# Shaping a minibinder against a GNAT family acetyltransferase

Target, a GNAT family acetyltransferase from Gammaproteobacteria: MEKSLNEIRVEYICVNYQSDITYLGQKAFDCGNHVINRYVRSSLKSNVANGNCVAKALIDAETGELLGVCSFTGYSLAKSRLSGVLSGSMPSDLSVIRLVMLGVSVKHQKKGYGHILMREFLEHAIKVHQVMPIKGIFLDADPDAVAFYILLGFVELGTPASNGTTPMFLKIQDLLAAIPY

Starting binder, 68 residues: MKRLDFKFSDEDVERLKADGYSDPEIALMLLQSGDYEKVAELVKSSDQPAEVIKVSILYLFDGGFADN

The predicted pose of the binder on its target:
Amino acid sequence: MEKSLNEIRVEYICVNYQSDITYLGQKAFDCGNHVINRYVRSSLKSNVANGNCVAKALIDAETGELLGVCSFTGYSLAKSRLSGVLSGSMPSDLSVIRLVMLGVSVKHQKKGYGHILMREFLEHAIKVHQVMPIKGIFLDADPDAVAFYILLGFVELGTPASNGTTPMFLKIQDLLAAIPY
Amino acid sequence: MKRLDFKFSDEDVERLKADGYSDPEIALMLLQSGDYEKVAELVKSSDQPAEVIKVSILYLFDGGFADN
């Protein structure tokens, strides 16, 4: 008798996105969000090639299909935007990492891939902090993702913008404190 | 998102508190059922928000989430 393998099988490989590779399905990528779709289809490759961001991709281990992707970059955030969140003596502009976008193909949703990308991103952010200190992680959250970021310890920096997104921030020290040795 | 549509009611959460479960323990139960909205509410209302957040981050790192 065999166990169910669908929850313990390795279905994917997480890779650093390479701009000189054409990933299967990228040109028709559809995560259900038009802004993210256009970014992945039309902007991601050139932004990585030009050194404007780094990206991580989930690739189907058997087919090579692009399952999901996130991109992030170093970002300078005015300290006034973090009033009440950070304390102590600080320069006027703070080094953070911005999660620019994260998308999972609608064909492959409900398999935890978005959460895998988030974990990979947070691990990357911790490693960056070990080499060169950052204050934390900044993102603009879609309305349906705000609760998810709150439960991870992100705080809202203001009310939603006109496009509906909410600026949110996670202090690096709160992330580090949550992960014991 | 396709998952079992099961969510804890506010009454269920209050019953768990009355039975002596801590906010971090309740948070884990909510995470396992996919009630992320209630976990976020618990982060905002708890007298132990850091401990609830720690549960959520560890759940993510252990690969516990089924939905985005």

The site is mostly helical. Binder helix 3 lies against target A147, I150 and L151, while helix 4 reaches from there toward target H115, R119, L122 and the stretch from L175 to P180. The structures and outcomes here come from a structural model, so they are plausible predictions that remain unverified by experiment.

Each design makes substitutions in the current lead, the best binder so far, beginning with the starting sequence.

## Helices 3 and 4 around target L151

Problem: Binder S56 rests against target L151 and hydrogen bonds to its backbone. What follows from S to K at position 56?

Solution: Predicted binding is far weaker, and the model cannot place the binder with confidence. A long, charged lysine probably neither fits the serine's space nor reproduces its hydrogen bond.

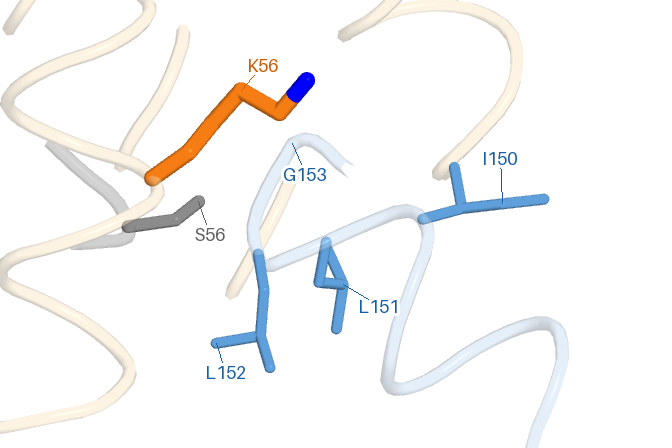
S to K at position 56 near target L151 and L152, with the old side chain gray, the new one orange and target residues blue. Here and below, any dashes link polar atoms that lie close in one sampled model; the text goes by what most predictions agree on, which may be fewer bonds.

Problem: Binder V39 also touches target L151. How does V to I at position 39 fare?

Solution: Predicted binding is about the same, so V39 stays. Isoleucine still meets target L151, though binder L31, Y36 and K44 lose their packing against target L151, H115 and I150, respectively. The extra carbon seems tolerated without net benefit.

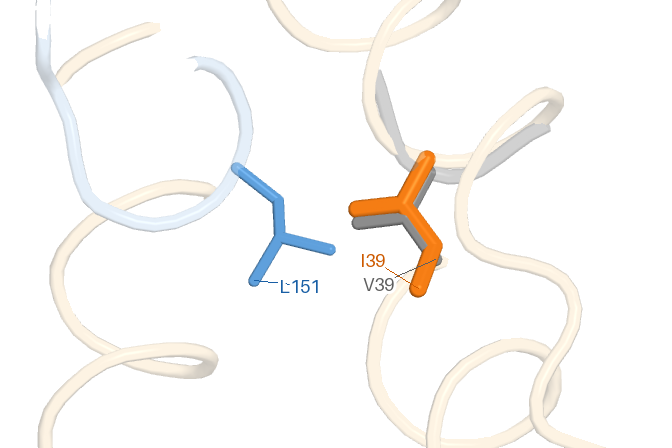
V to I at position 39 beside target L151.

Problem: Binder A40 sits against target A147 and I150, and S56 against target L151. What happens with A to L at position 40 and S to L at position 56?

Solution: The calculation strongly disfavors the pair and finds no reliable arrangement. Leucines may crowd these close contacts, but either substitution could be responsible.

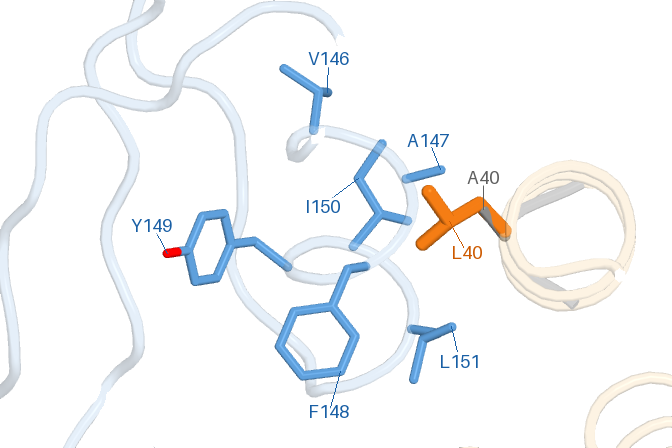
A to L at position 40, overlaid on the earlier pose near target A147 and I150.

Problem: Binder K54 touches target A178, while S56 bonds to target L151. What about K to Y at position 54 with S to I at position 56?

Solution: By the model, this design is much less likely to bind, and its placement is uncertain. Isoleucine has no hydroxyl for the hydrogen bond, a plausible cause, although the tyrosine may contribute.

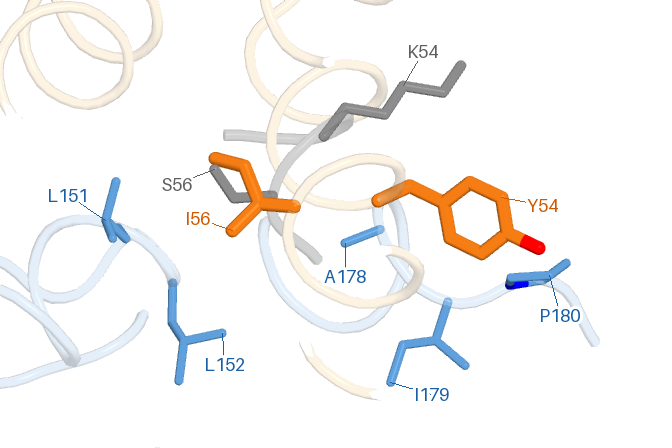
K to Y at position 54 and S to I at position 56, with target L151 and A178.

## The face toward target R119

Problem: Binder L60 nestles among target H115, M118, R119 and L152, while F65 has no consistent partner. What comes of L to D at position 60 and F to L at position 65?

Solution: Together they are expected to hurt greatly, and no dependable complex emerges. Burying aspartate's charge in place of leucine is probably costly, though its effect is not isolated.

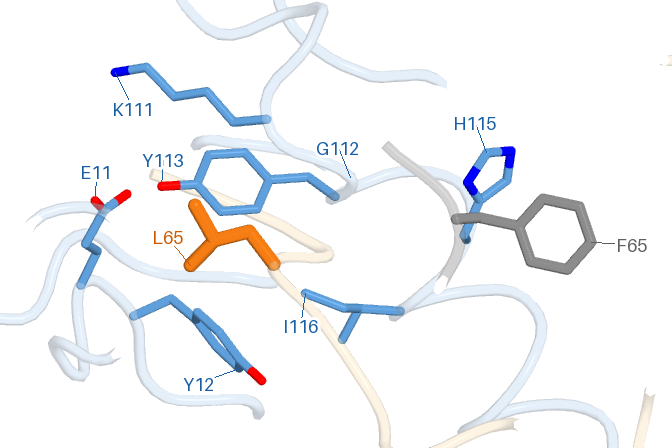
F to L at position 65, overlaid on the earlier pose near target G112, H115 and I116.

Problem: A design combines K to G at position 2, E to L at position 37, S to A at position 56 and F to K at position 61. Binder K2 has no stable contact, E37 grazes target A147, S56 bonds to target L151, and F61 lies against target R119, L122, E123 and I179. What is predicted?

Solution: Much weaker binding is predicted, with no settled placement. Losing the aromatic packing and the serine hydroxyl could each matter, but the substitutions cannot be judged separately.

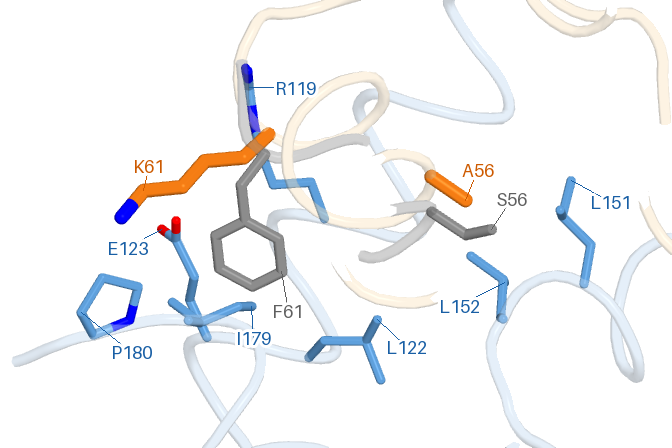
F to K at position 61 and S to A at position 56, with target R119, L122, L151 and I179.

## The binder's ends and the patch around target F148

Problem: Binder M1, R3, P49 and A66 make no lasting target contact. What is the effect of M to P at position 1, R to K at position 3, P to A at position 49 and A to E at position 66?

Solution: The calculation favors this design, which becomes the current lead with all four substitutions. Only E66 reaches the target, brushing G112, while binder L31 loses target L151 and binder L60 loses target M118. These contacts do not explain the gain. Removing proline might steady helix 4, but that is conjecture.

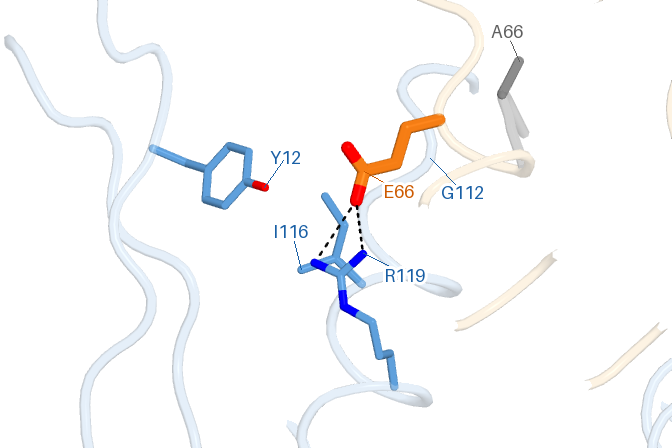
A to E at position 66 near target G112, I116 and R119, with the old binder overlaid on the new pose.

Problem: In this lead, binder F65 lies against target H115, F148 and L151. How does F to Q at position 65 compare?

Solution: Predicted binding is weaker, so F65 stays. Glutamine finds no regular partner. Packing elsewhere shifts, with gains and losses, and binder S56 loses its hydrogen bond. The ring probably holds the loop against a patch that suits a polar amide poorly.

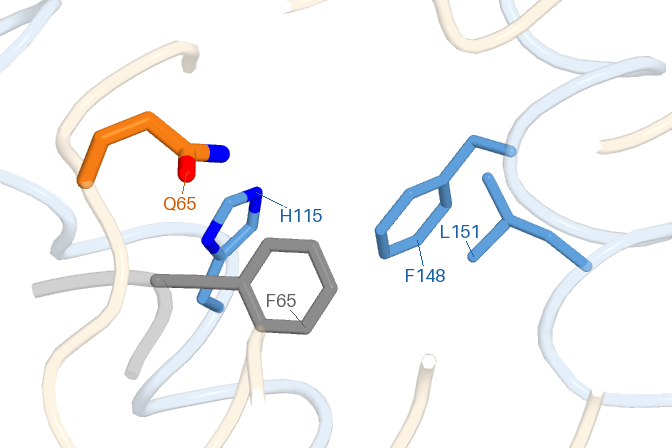
F to Q at position 65 with target H115, F148 and L151.

Problem: Binder Y36 contacts target H115 and L151. What does Y to I at position 36 do?

Solution: It is expected to help, and I36 joins the current lead. Isoleucine keeps target L151 and trades H115 for A147 and F148. A compact hydrocarbon side chain appears to fit this nonpolar patch better than tyrosine's longer, hydroxyl-tipped ring.

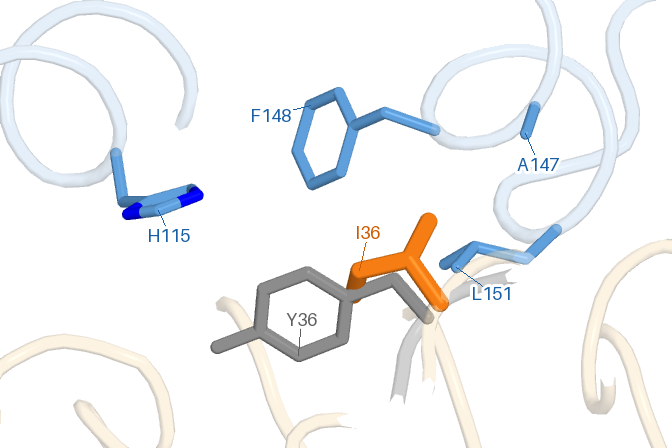
Y to I at position 36 with target H115, A147, F148 and L151.

## Across the two helices and their connecting loop

Problem: Binder D47, between helices 3 and 4, has no persistent target contact. What follows from D to S at position 47?

Solution: The design is far less likely to bind, by the model, which cannot position it reliably. Target contacts offer no explanation. Aspartate may support the loop's shape and so keep the helices aligned.

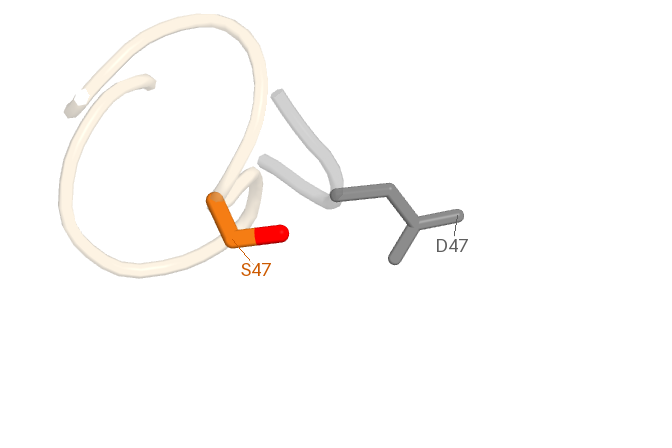
D to S at position 47, overlaid on the earlier pose with no target residue near enough to show.

Problem: Binder E37 grazes target A147, V43 meets target I150, I53 meets target G153, and F65 now touches target H115 and F148. What about E to G at position 37, V to A at position 43, I to V at position 53 and F to Y at position 65?

Solution: The set is disfavored by the calculation. Binder A43 and V53 keep their partners, but G37 has none and Y65 retains only target H115. A salt bridge that binder E66 makes to target R119 in the current lead also disappears. Thinner packing or a helix loosened by glycine could contribute.

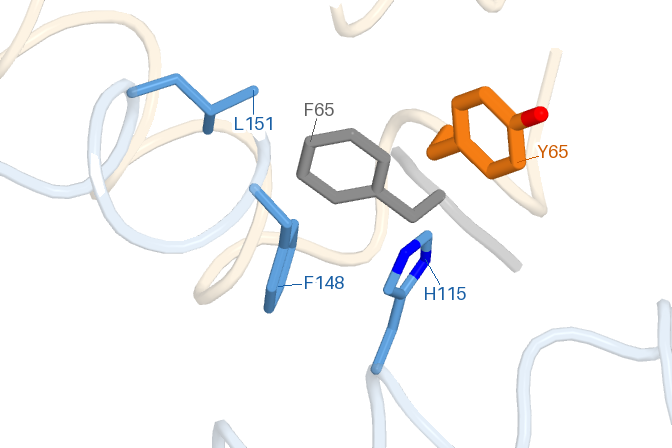
F to Y at position 65 with target H115, F148 and L151.

Problem: Binder L60 now contacts target H115, R119 and L152. How does L to A at position 60 fare?

Solution: Predicted binding is far weaker. Alanine only skims target H115 and L152. Binder F65 and D67 gain contacts, but E66 loses target I116 and R119, and binder K54 loses target A177. A methyl group probably leaves empty much of the space that leucine fills.

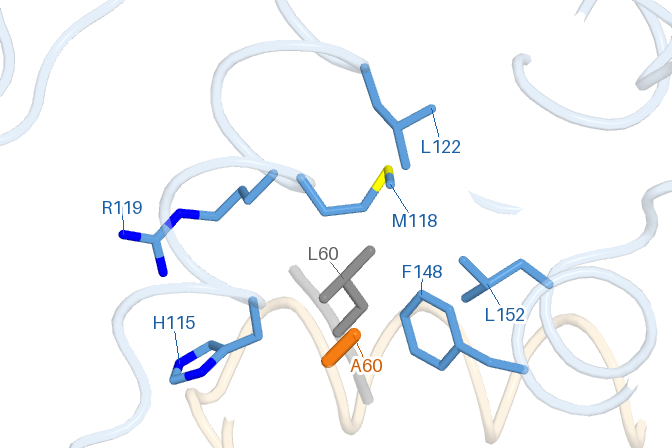
L to A at position 60 among target H115, M118, R119 and L152.

Problem: Binder I36 touches target A147, F148 and L151, and E37 lightly meets target A147. What results from I to Q at position 36 with E to K at position 37?

Solution: The calculation sees little difference, and the current lead stands. Binder Q36 keeps only target L151, while K37 grazes target A147. Position 36 may tolerate a polar residue, or the lysine may offset a loss.

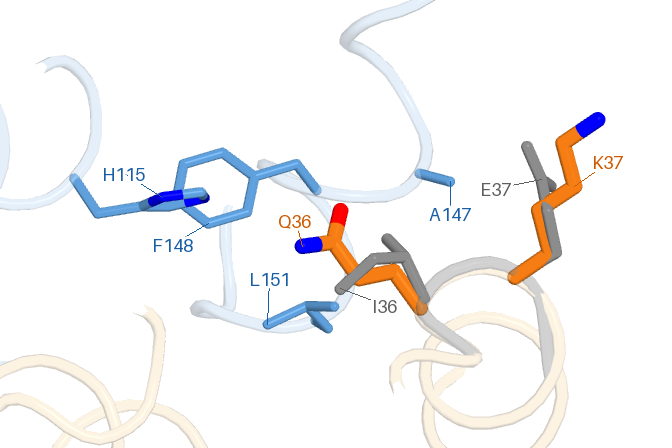
I to Q at position 36 and E to K at position 37, with target A147, F148 and L151.

## Helix 4 and the binder's tail

Problem: Binder K54 lies against target A177 and A178. What is the effect of K to E at position 54?

Solution: This is expected to hurt badly, and the model finds no trustworthy placement. Lysine has no salt bridge to the target to lose here. Glutamate may pack less well, or its negative charge may be unwelcome near the backbone carbonyls ending the target helix.

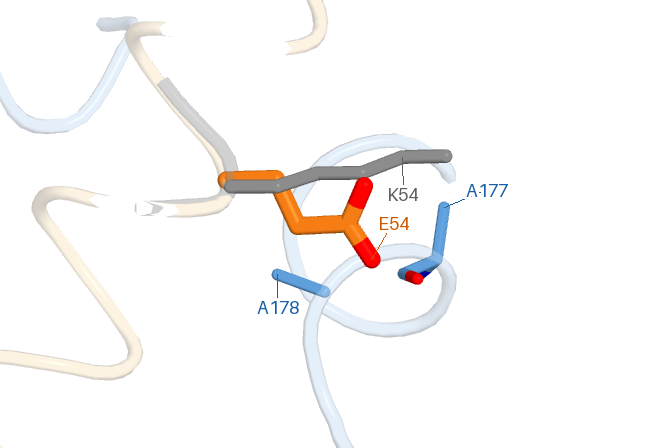
K to E at position 54 beside target A177 and A178.

Problem: Binder I53 meets target G153, K54 target A177 and A178, S56 target L151, and L60 target H115, R119 and L152. What happens with I to Q at position 53, K to M at position 54, S to R at position 56 and L to I at position 60?

Solution: The calculation heavily disfavors the combination and leaves the complex unresolved. Arginine at position 56 may repeat the trouble seen with lysine, though the other substitutions could share the blame.

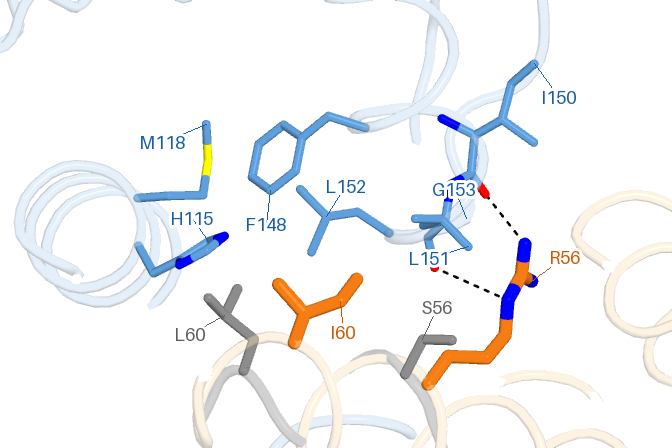
L to I at position 60 and S to R at position 56, with target H115, L151 and L152.

Problem: Binder F6 has no regular target partner, while E66 touches target I116 and forms a salt bridge with target R119. What comes of F to E at position 6 and E to D at position 66?

Solution: Predicted binding is stronger, and both substitutions enter the current lead. Binder E6 makes no stable contact, and D66 keeps both interactions. The backbone of binder L60 gains a hydrogen bond to target R119, and binder N68 bonds backbone to backbone with target G112. The shorter aspartate may draw the tail closer, although position 6 could also contribute.

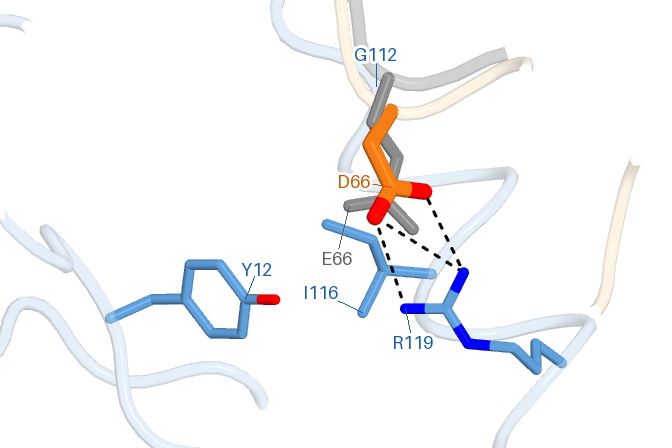
E to D at position 66 with target G112, I116 and R119.

## The whole interface

This last design is the best overall, with far stronger predicted binding than the start: PKKLDEKFSDEDVERLKADGYSDPEIALMLLQSGDIEKVAELVKSSDQAAEVIKVSILYLFDGGFDDN

It carries P1, K3, E6, I36, A49 and D66 in place of the starting residues.

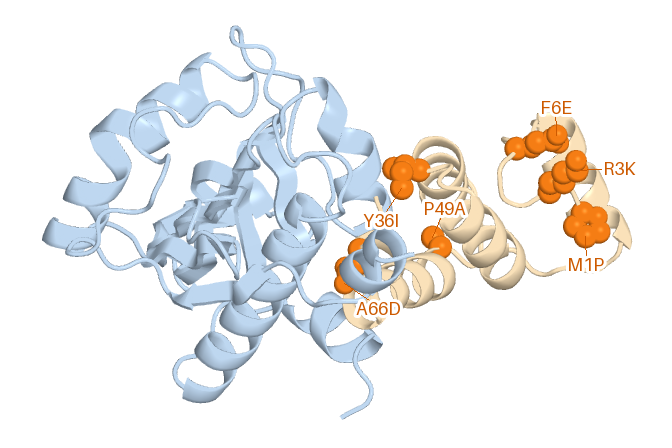
The final complex, with the target pale blue, the binder pale orange and side chains that differ from the start as orange spheres.

The predictions favor a largely nonpolar binder face built around target L151 and L152. On helix 4, they favor a small hydrogen bond donor, S56, against target L151, and a full-sized hydrophobic side chain, L60, among target H115, R119 and L152. Lysine is preferred to glutamate at position 54. Binder I57, L58 and F61 extend the packing toward target L122, L175 and P180, though none is tested alone.

On helix 3, isoleucine is favored over tyrosine at position 36, and either valine or isoleucine suits position 39. Binder A40, V43 and K44 cover target I150, with K44 also pairing with target E156. In the tail, the favored design places a nonpolar ring, F65, against target H115 and F148, and an acid, D66, beside target R119, although the acid's benefit appears only alongside other substitutions.

The predictions argue against bulk at position 56, a tiny or charged residue at 60, negative charge at 54 and a polar amide at 65. They also favor keeping binder D47, which shows that a residue can matter without steadily touching the target.